# Nanobody variants against a helical surface of a Clostridium MgtE domain-containing protein

The surface covered by the nanobody was largely helical, with acidic side chains set among leucine and isoleucine residues. It belonged to the magnesium transporter MgtE intracellular domain-containing protein from Clostridium. All structures and binding effects described here were computed and would need confirmation by experiment.

Target sequence: MAEEKKKEKLLKRNLKTSDLFSFTRIIKKMNMKKELKEIAKDVTGKTEKEKKQALLGLRADLMLLFVENIGNAEQEIYRFLGSLSDKEAQEIADQSPKDTFAMLGEIMDDESFGDFLSTALK

Starting nanobody (VHH, 118 residues): EVQLVESGGGVVQPGGSLRLSCAASGFTVSSHWMAWYRQAAGIERELIASILLSGYIRYVDSVKGRFTISRDNSENTMYLQMNSLRAEDTGLYYCARKSLAAGGRDYWGQGTLVTVSS

Structure prediction before any mutation:
């Protein structure tokens, strides 16, 4: 019974259309669109299978790119994660880094993430 | 001090092959985002191939299937094997260590010239 409780997702909802605008603003404020285009060009492939396969291969590099630039859009990121997790931005700012990385991973696992990324790179 | 030195360029006929080398010092190539760029006369440098930090390899469409990027950690050297060369591949080839940080410094070699002519 005390075995596990790590099955819970930290985010409380999936990505929705309004999140696309927030995501795009974060990418712009992080000033990493050039780097993201160079790393993630394969995500703009034609099929959903190709997008999924590219995301699996790029997951670590996308996380590293994000982490390197998180400081440029810190407050926007706190608000974005807070919206997805029913928390205030300050709660995100005060949580452990492990929880923040886990939330970012959950976003990359969202079925809409490939489309979000493709749209932000236009 | 970070240094990148390209070599292996030369003159080759269409359909020929060349292998470019990028010898690195001051850092370990396997722990960085490394890339090859080329610059034709009158054109900005263009990315042609890269190895990301995870080891993921990406090529632009114009070289895919013809060029192969690789690295040898024991030699701290990155390579570009170029096969089936075409006249439009002529240009100055640079290796680079790319920054993940926005506004961060990229490091470049001096370039090695590749001329593909009949």
């Amino acid at each position: 019974m005390a075995e596990e409780k790590k099955k819970e997702k930290l985010l409380k909802r999936n990505l929705k259309t309004s999140d696309l605008f927030s995501f795009t603003r974060i990418i712009k404020k992080m000033n990493m669109k050039k780097e993201l285009k160079e790393i993630a060009k394969d995500v703009t492939g034609k099929t959903e299978k190709e997008k999924k396969q590219a995301l699996l291969g790029l997951r670590a590099d996308l996380m590293l790119l994000f982490v390197e630039n998180i400081g440029n859009a810190e407050q926007e990121i706190y608000r974005f994660l807070g919206s997805l997790s029913d928390k205030e931005a300050q709660e995100i700012a005060d949580q452990s880094p492990k929880d923040t990385f886990a939330m970012l991973g959950e976003i990359m696992d969202d079925e809409s993430f490939g489309d979000f990324l493709s749209t932000a790179l236009k | 001090e970070v240094q990148l030195v390209e070599s292996g360029g030369g003159v080759v006929q269409p359909g020929g092959s060349l292998r470019l080398s990028c010898a690195a010092s001051g850092f370990t190539v396997s722990s960085h985002w490394m890339a090859w760029y080329r610059q034709a006369a009158g054109i900005e440098r263009e990315l042609i191939a890269s190895i990301l930090l995870s080891g993921y390899i990406r090529y632009v469409d114009s070289v895919k299937g013809r060029f192969t990027i690789s690295r040898d950690n024991s030699e701290n050297t990155m390579y570009l094997q170029m096969n089936s060369l075409r006249a439009e591949d002529t240009g100055l080839y640079y290796c680079a260590r790319k920054s993940l940080a926005a506004g961060g410094r990229d490091y470049w070699g001096q370039g090695t010239l590749v001329t593909v002519s009949s």

Residues were numbered sequentially along each chain, without an antibody numbering scheme. Initially, Trp33 in the binder's first complementarity-determining region (CDR1) lay against target Glu35, Glu38 and Ile39. CDR2 reached target Asp42 and Asp61, while CDR3 covered target Leu64, Leu65, Glu68 and Asn69. Each design was made by mutating the best binder so far, termed the reference, and compared with it.

1. The p.Leu100Asp+p.Asp106Ser design was predicted to be far worse than the reference. In CDR3, Leu100 had rested on target Leu64, Leu65 and Glu68, whereas Asp106 had made no steady contact. The variant could not be placed reliably. A carboxylate probably suited this greasy, acidic patch poorly, although neither mutation was tested alone.

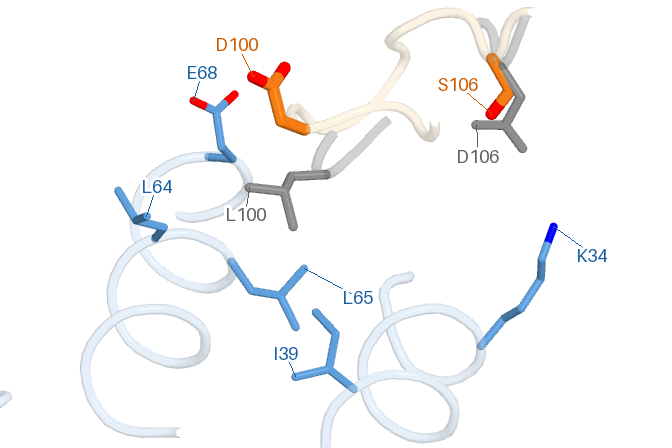
The p.Leu100Asp+p.Asp106Ser mutations, with old side chains gray, new ones orange, and target Lys34, Ile39, Leu64, Leu65 and Glu68 blue. Throughout, dashed lines are the polar contacts of just the one model drawn; the text counts only contacts that most of the models share.

2. With p.Leu52Thr+p.Ser54Asp, predicted affinity fell far below that of the reference. Both CDR2 residues had engaged target Asp61, Ser54 through hydrogen bonds and Leu52 through packing that extended to target Ile39. No dependable binding geometry emerged. Repulsion between aspartates and the loss of nonpolar surface were both plausible causes.

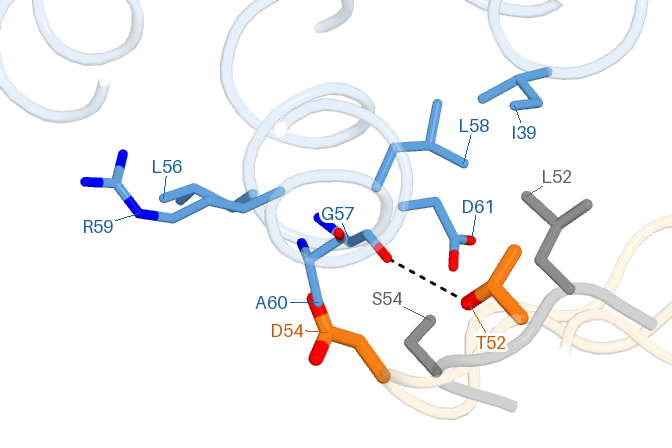
The p.Leu52Thr+p.Ser54Asp mutations near target Ile39, Gly57, Leu58 and Asp61.

3. The p.Arg58Ser+p.Ala102Pro variant was expected to bind much less tightly than the reference. Arg58 in CDR2 had hydrogen-bonded to the backbone of target Glu38, and the backbone of CDR3 Ala102 to target Asn69. The new contacts were uncertain, but serine's short reach or proline's constrained backbone could have disrupted these bonds.

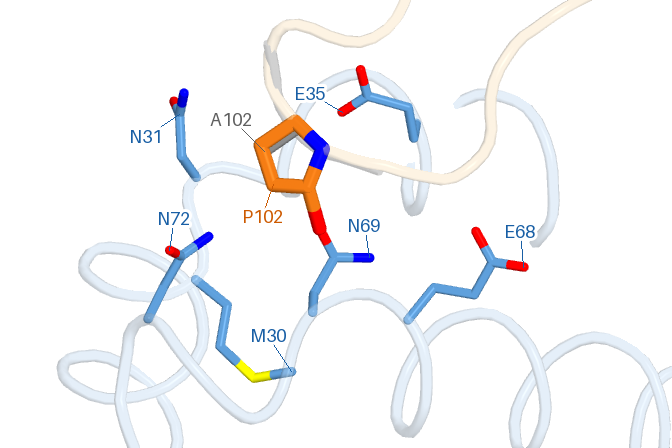
The p.Ala102Pro mutation beside target Asn31, Glu35 and Asn69.

4. The modelled interface of p.Tyr56Phe+p.Lys98Arg was worse than that of the reference. Tyr56 in CDR2 had hydrogen-bonded to target Asp42, and Lys98 in CDR3 had formed a salt bridge with target Glu38. Phenylalanine removed the hydroxyl and arginine kept the charge, but without a trustworthy complex the cause remained open.

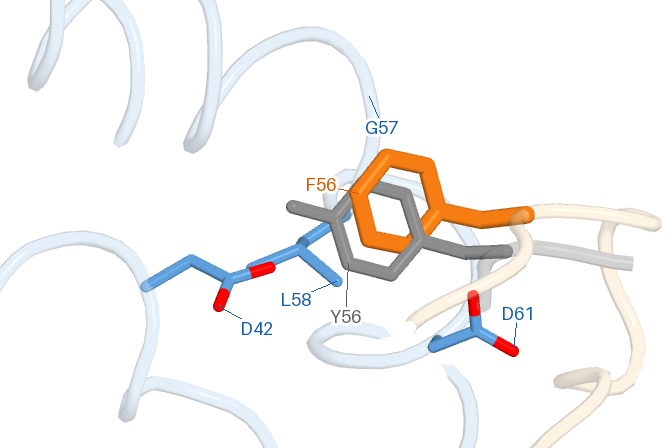
The p.Tyr56Phe mutation with target Asp42, Gly57, Leu58 and Asp61.

5. The p.Tyr56Leu+p.Ala102Asn mutant looked, in prediction, like a large step backward. Binder Tyr56 had covered target Gly57 and Leu58, and binder Ala102 had touched target Asn31. The variant's orientation was unresolved. Leucine lacked both ring and hydroxyl, while asparagine may have crowded the alanine site.

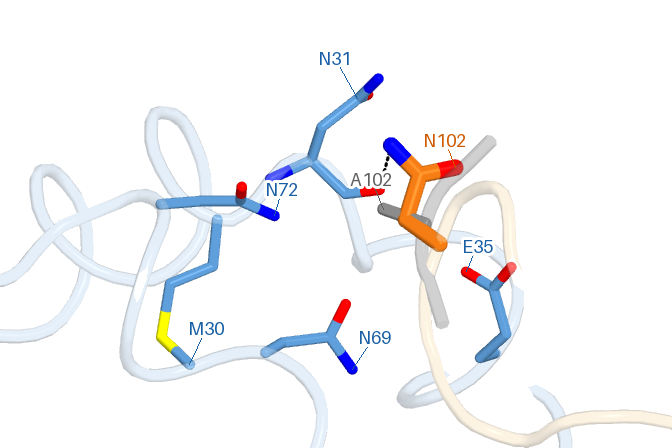
The p.Ala102Asn mutation near target Met30, Asn31 and Asn69.

6. Against the reference, p.Leu52Val was computed to be far worse. Binder Leu52 had reached target Ile39 and Asp61, and its replacement left no credible bound arrangement. Because valine is also nonpolar, this single mutation suggested that the position needed reach or shape as well as hydrophobicity.

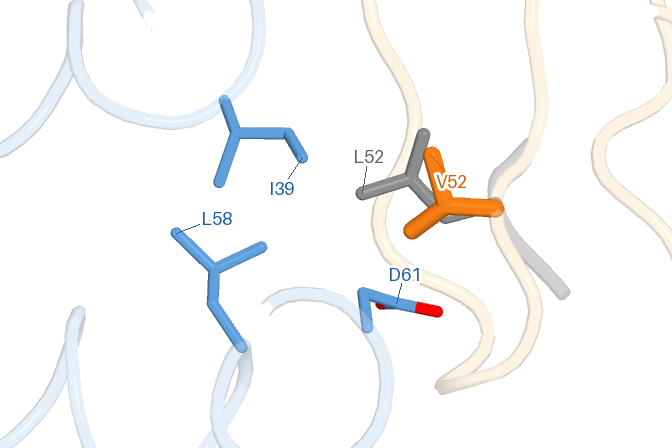
The p.Leu52Val mutation with target Ile39, Leu58 and Asp61.

7. For p.Tyr56Phe+p.Arg58Tyr, predicted affinity was greatly diminished relative to the reference. Both original CDR2 side chains had met target Asp42, but their replacements could not be located with confidence. Removing a hydroxyl and a positive charge together may have left that carboxylate without suitable partners.

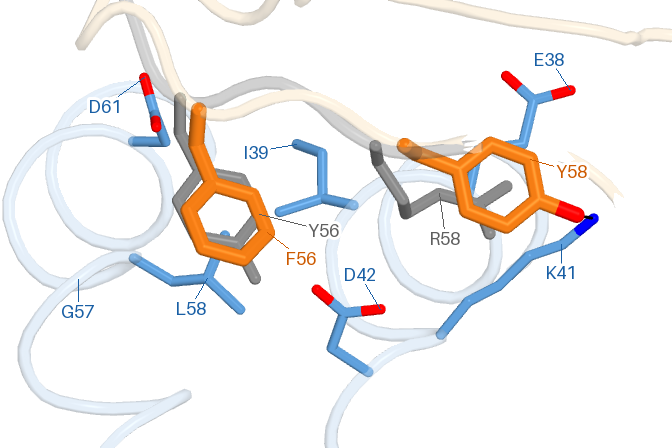
The p.Tyr56Phe+p.Arg58Tyr mutations beside target Glu38, Lys41, Asp42 and Leu58.

8. The p.Leu52Tyr+p.Tyr56Ser variant was predicted to bind far more weakly than the reference, and its contacts were indeterminate. Serine removed the ring that had covered target Gly57 and Leu58, while tyrosine added bulk and a hydroxyl where leucine had met target Ile39. Either could have been responsible.

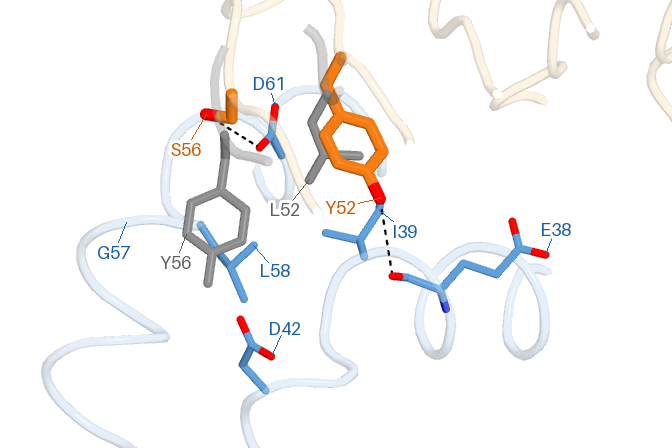
The p.Leu52Tyr+p.Tyr56Ser mutations near target Ile39, Asp42, Leu58 and Asp61.

9. The computed interface of p.Trp33Asn+p.Tyr56Leu was much poorer than that of the reference. Binder Trp33 had spanned target Glu35, Glu38 and Ile39, and binder Tyr56 had bridged target Asp42 and Leu58. No reliable complex resulted, perhaps because two broad aromatic surfaces were lost at once.

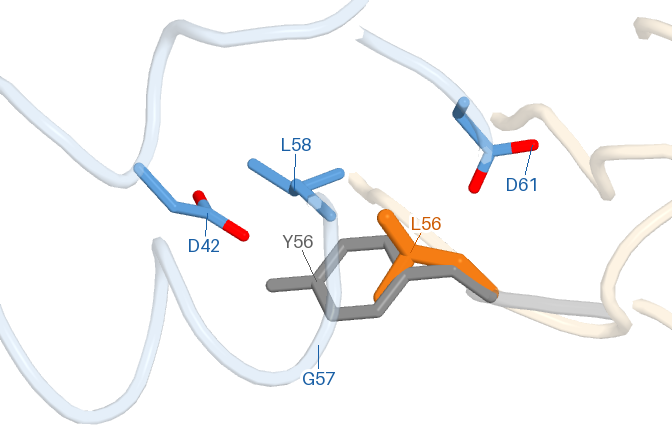
The p.Tyr56Leu mutation with target Asp42, Gly57, Leu58 and Asp61.

10. The p.Leu52Phe+p.Ala101Ser mutant looked like an improvement in the predictions and became the reference. Binder Phe52 kept the contact with target Ile39 and met target Leu58 in place of Asp61. In CDR3, Ser101 hydrogen-bonded to target Glu68, which alanine had only grazed. Binder Ser54 and Arg58 gained hydrogen bonds to the backbones of target Gly57 and Ile39, respectively, and the arginine formed a salt bridge with target Asp42. The larger nonpolar ring may have seated CDR2 better, although the two mutations were not separated.

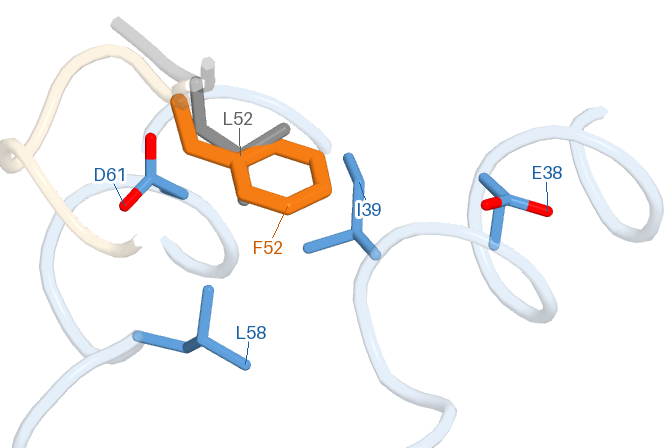
The p.Leu52Phe mutation beside target Glu38, Ile39, Leu58 and Asp61.

11. Compared with this reference, p.Tyr56Ser+p.Arg58Leu was predicted to be far worse. Binder Arg58 had formed salt bridges with target Glu38 and Asp42, and binder Tyr56 had hydrogen-bonded to the latter. The variant's placement was doubtful, and a short serine and an uncharged leucine seemed unlikely to sustain that network.

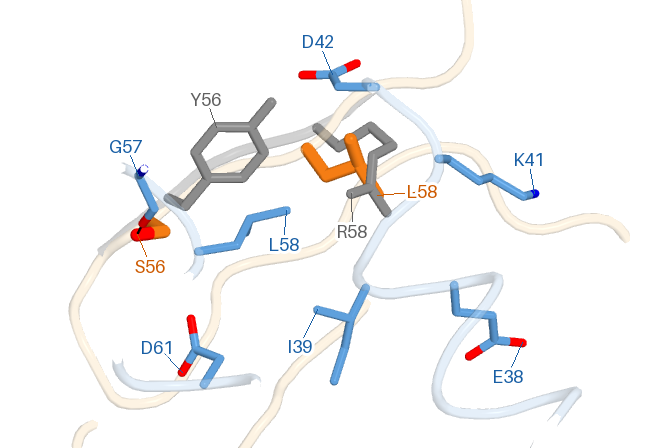
The p.Tyr56Ser+p.Arg58Leu mutations near target Glu38, Ile39, Asp42 and Leu58.

12. With p.Tyr56Ser+p.Ser101Ala, computed affinity dropped sharply from that of the reference. The replaced side chains had hydrogen-bonded to target Asp42 and Glu68, respectively, and no convincing complex was obtained. Loss of the tyrosine was a plausible cause, though it was not isolated.

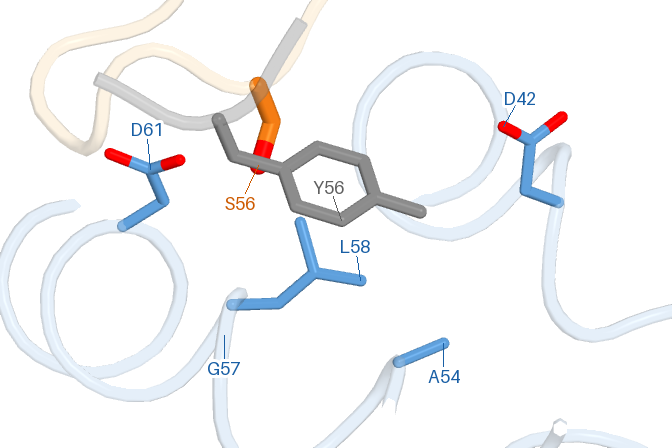
The p.Tyr56Ser mutation with target Asp42, Ala54, Gly57 and Leu58.

13. The p.Leu53Lys variant was expected to bind much less tightly than the reference. The backbone of Leu53 in CDR2 had hydrogen-bonded to target Asp61, but lysine gave no dependable binding mode. Despite the nearby acids, a long charged chain may have been ill suited to a site beside target Leu64.

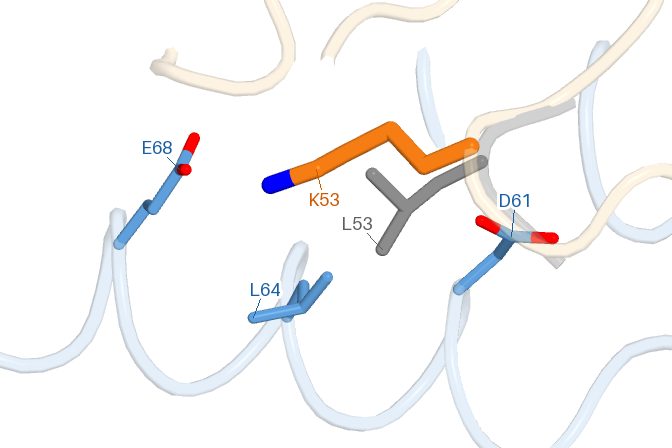
The p.Leu53Lys mutation beside target Asp61, Leu64 and Glu68.

14. The modelled interface of p.Leu100Phe was better than that of the reference, and the mutation was carried forward. Binder Phe100 retained leucine's packing against target Leu64, Leu65 and Glu68 and its backbone hydrogen bond to target Asn69, while also reaching target Ile39 and Asp61. The ring probably filled this partly hydrophobic patch more completely, outweighing a lost contact between binder Leu47 and target Glu38.

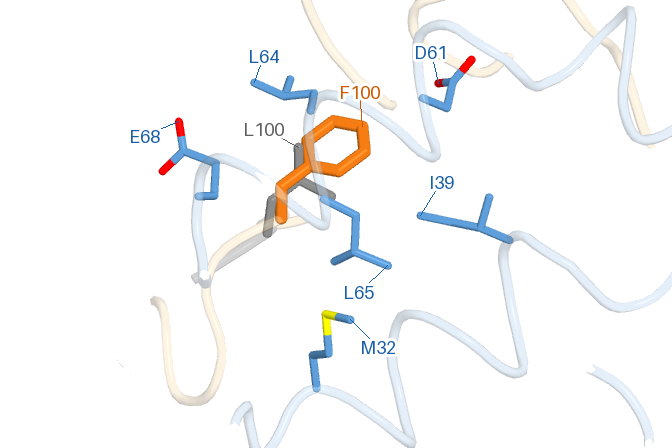
The p.Leu100Phe mutation near target Ile39, Asp61, Leu64, Leu65 and Glu68.

15. The p.Trp33Leu mutant appeared, by computation, to be a major setback. The CDR1 indole had lain across target Glu38 and Ile39, and with leucine the binder could not be positioned reliably. This single mutation suggested that a smaller aliphatic group could not replace the broad, flat ring.

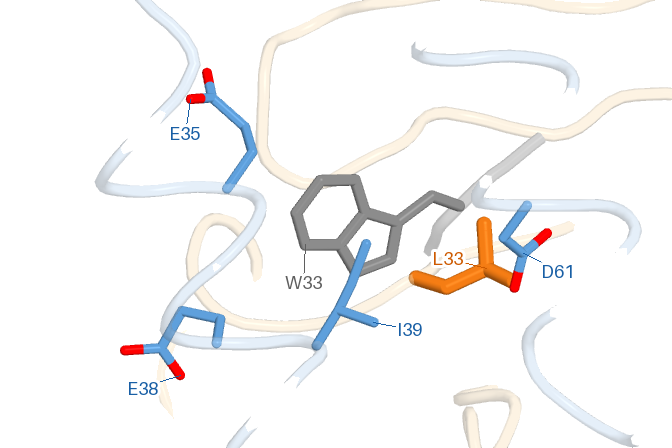
The p.Trp33Leu mutation with target Glu35, Glu38, Ile39 and Asp61.

16. Relative to the reference, p.Arg58Tyr+p.Ser101Gly was predicted to be far worse. Binder Arg58 had paired with target Asp42 and bonded to the backbone of target Glu38 and Ile39, while binder Ser101 had bonded to target Glu68. The new contacts were unresolved. Lost charge or greater loop flexibility could have contributed.

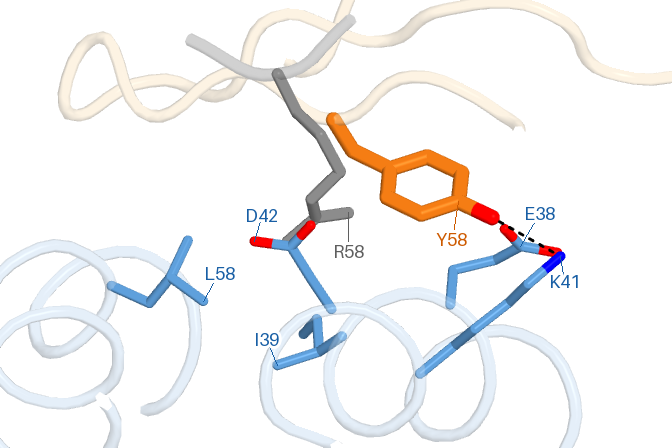
The p.Arg58Tyr mutation beside target Glu38, Ile39, Lys41 and Asp42.

17. With p.Leu53Val+p.Ser101Ala, predicted affinity improved over the reference, and both mutations were kept. Like leucine, binder Val53 touched target Leu64 and made a backbone hydrogen bond to target Asp61. The restored Ala101 only brushed target Glu35, Glu68 and Asn69, so the serine hydrogen bond appeared dispensable. These contacts did not explain the gain.

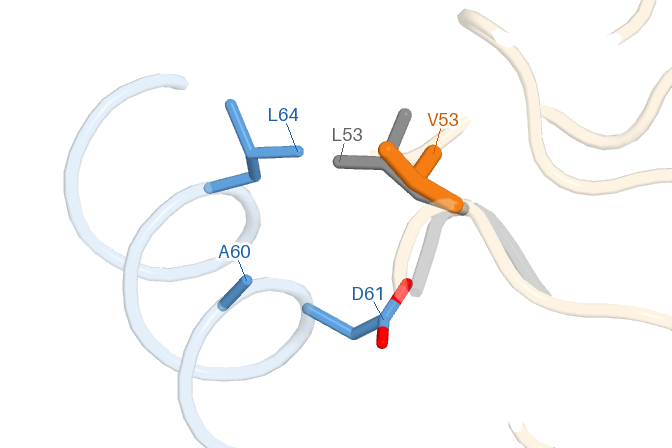
The p.Leu53Val mutation near target Ala60, Asp61 and Leu64.

18. The p.Tyr56Gln+p.Ala102Lys variant was computed to bind far less tightly than the reference. Binder Tyr56 had contacted target Asp42, Ala54, Gly57 and Leu58, and binder Ala102 had fitted against target Asn31 and Met32. The new arrangement was uncertain. Glutamine may have offered too little packing surface, or lysine too much bulk.

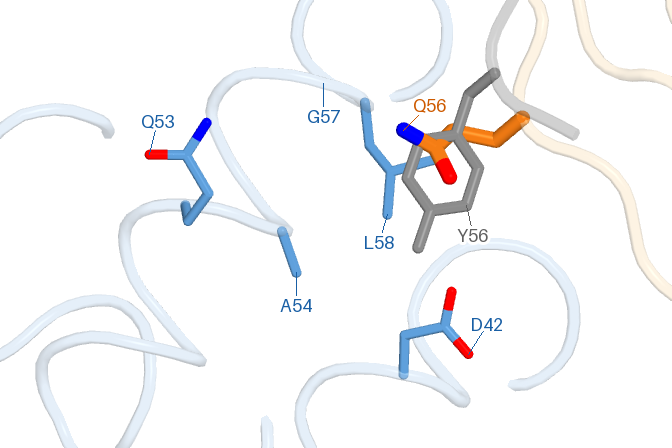
The p.Tyr56Gln mutation with target Asp42, Ala54, Gly57 and Leu58.

19. The predicted interface of p.Arg58Asn+p.Lys98Arg was far worse than that of the reference. Binder Asn58 kept the hydrogen bonds to the backbone of target Glu38 and Ile39 but lost the salt bridge to target Asp42. Binder Arg98 formed a salt bridge with target Glu38, which lysine had by then scarcely touched, and binder Tyr59 gained a backbone hydrogen bond to target Lys41. The lost charge pair may have outweighed these additions, though neither mutation was isolated.

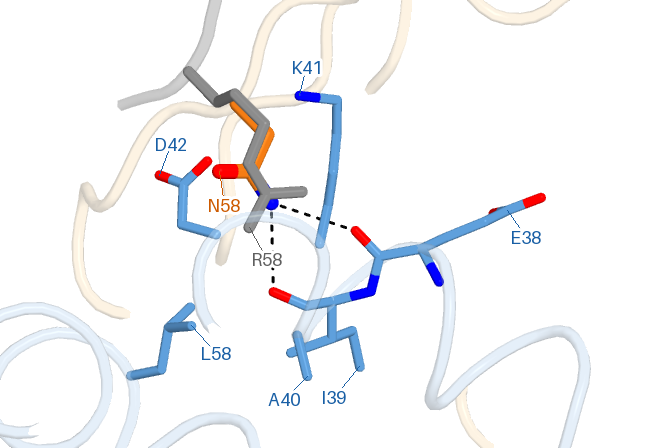
The p.Arg58Asn mutation beside target Glu38, Ile39, Lys41 and Asp42.

The best of the series was design 17, which differed from the start by p.Leu52Phe+p.Leu53Val+p.Leu100Phe. It was predicted to bind far better than the starting nanobody, and its interface was modelled with moderate confidence.

Final sequence: EVQLVESGGGVVQPGGSLRLSCAASGFTVSSHWMAWYRQAAGIERELIASIFVSGYIRYVDSVKGRFTISRDNSENTMYLQMNSLRAEDTGLYYCARKSFAAGGRDYWGQGTLVTVSS

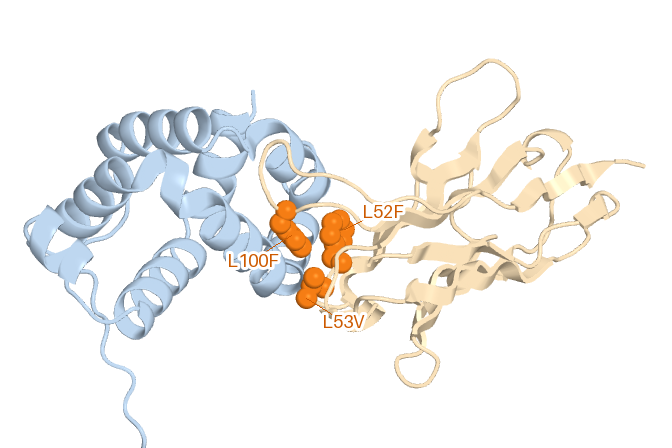
The final complex, with the target pale blue, the binder pale orange and side chains differing from the start as orange spheres.

Overall, the predictions favored aromatic side chains around target Ile39 and the nearby leucines. Single mutations supported tryptophan at binder position 33 and phenylalanine at 100, while phenylalanine at 52 came from a paired change. The preferred binder met target Asp61 with Ser54 and the backbone of a nonpolar residue at 53, and target Asp42 with the hydroxyl of Tyr56 and the charge of Arg58. It kept a small Ala102, whose backbone bonded to target Asn69, and needed no side-chain hydrogen bond from position 101.

The predictions most clearly disfavored smaller side chains at binder positions 33 and 52 and lysine at 53. Designs that placed aspartate at 54 or 100, or replaced Tyr56, Arg58 or Ala102, also ranked lower, although that evidence came entirely from paired mutations.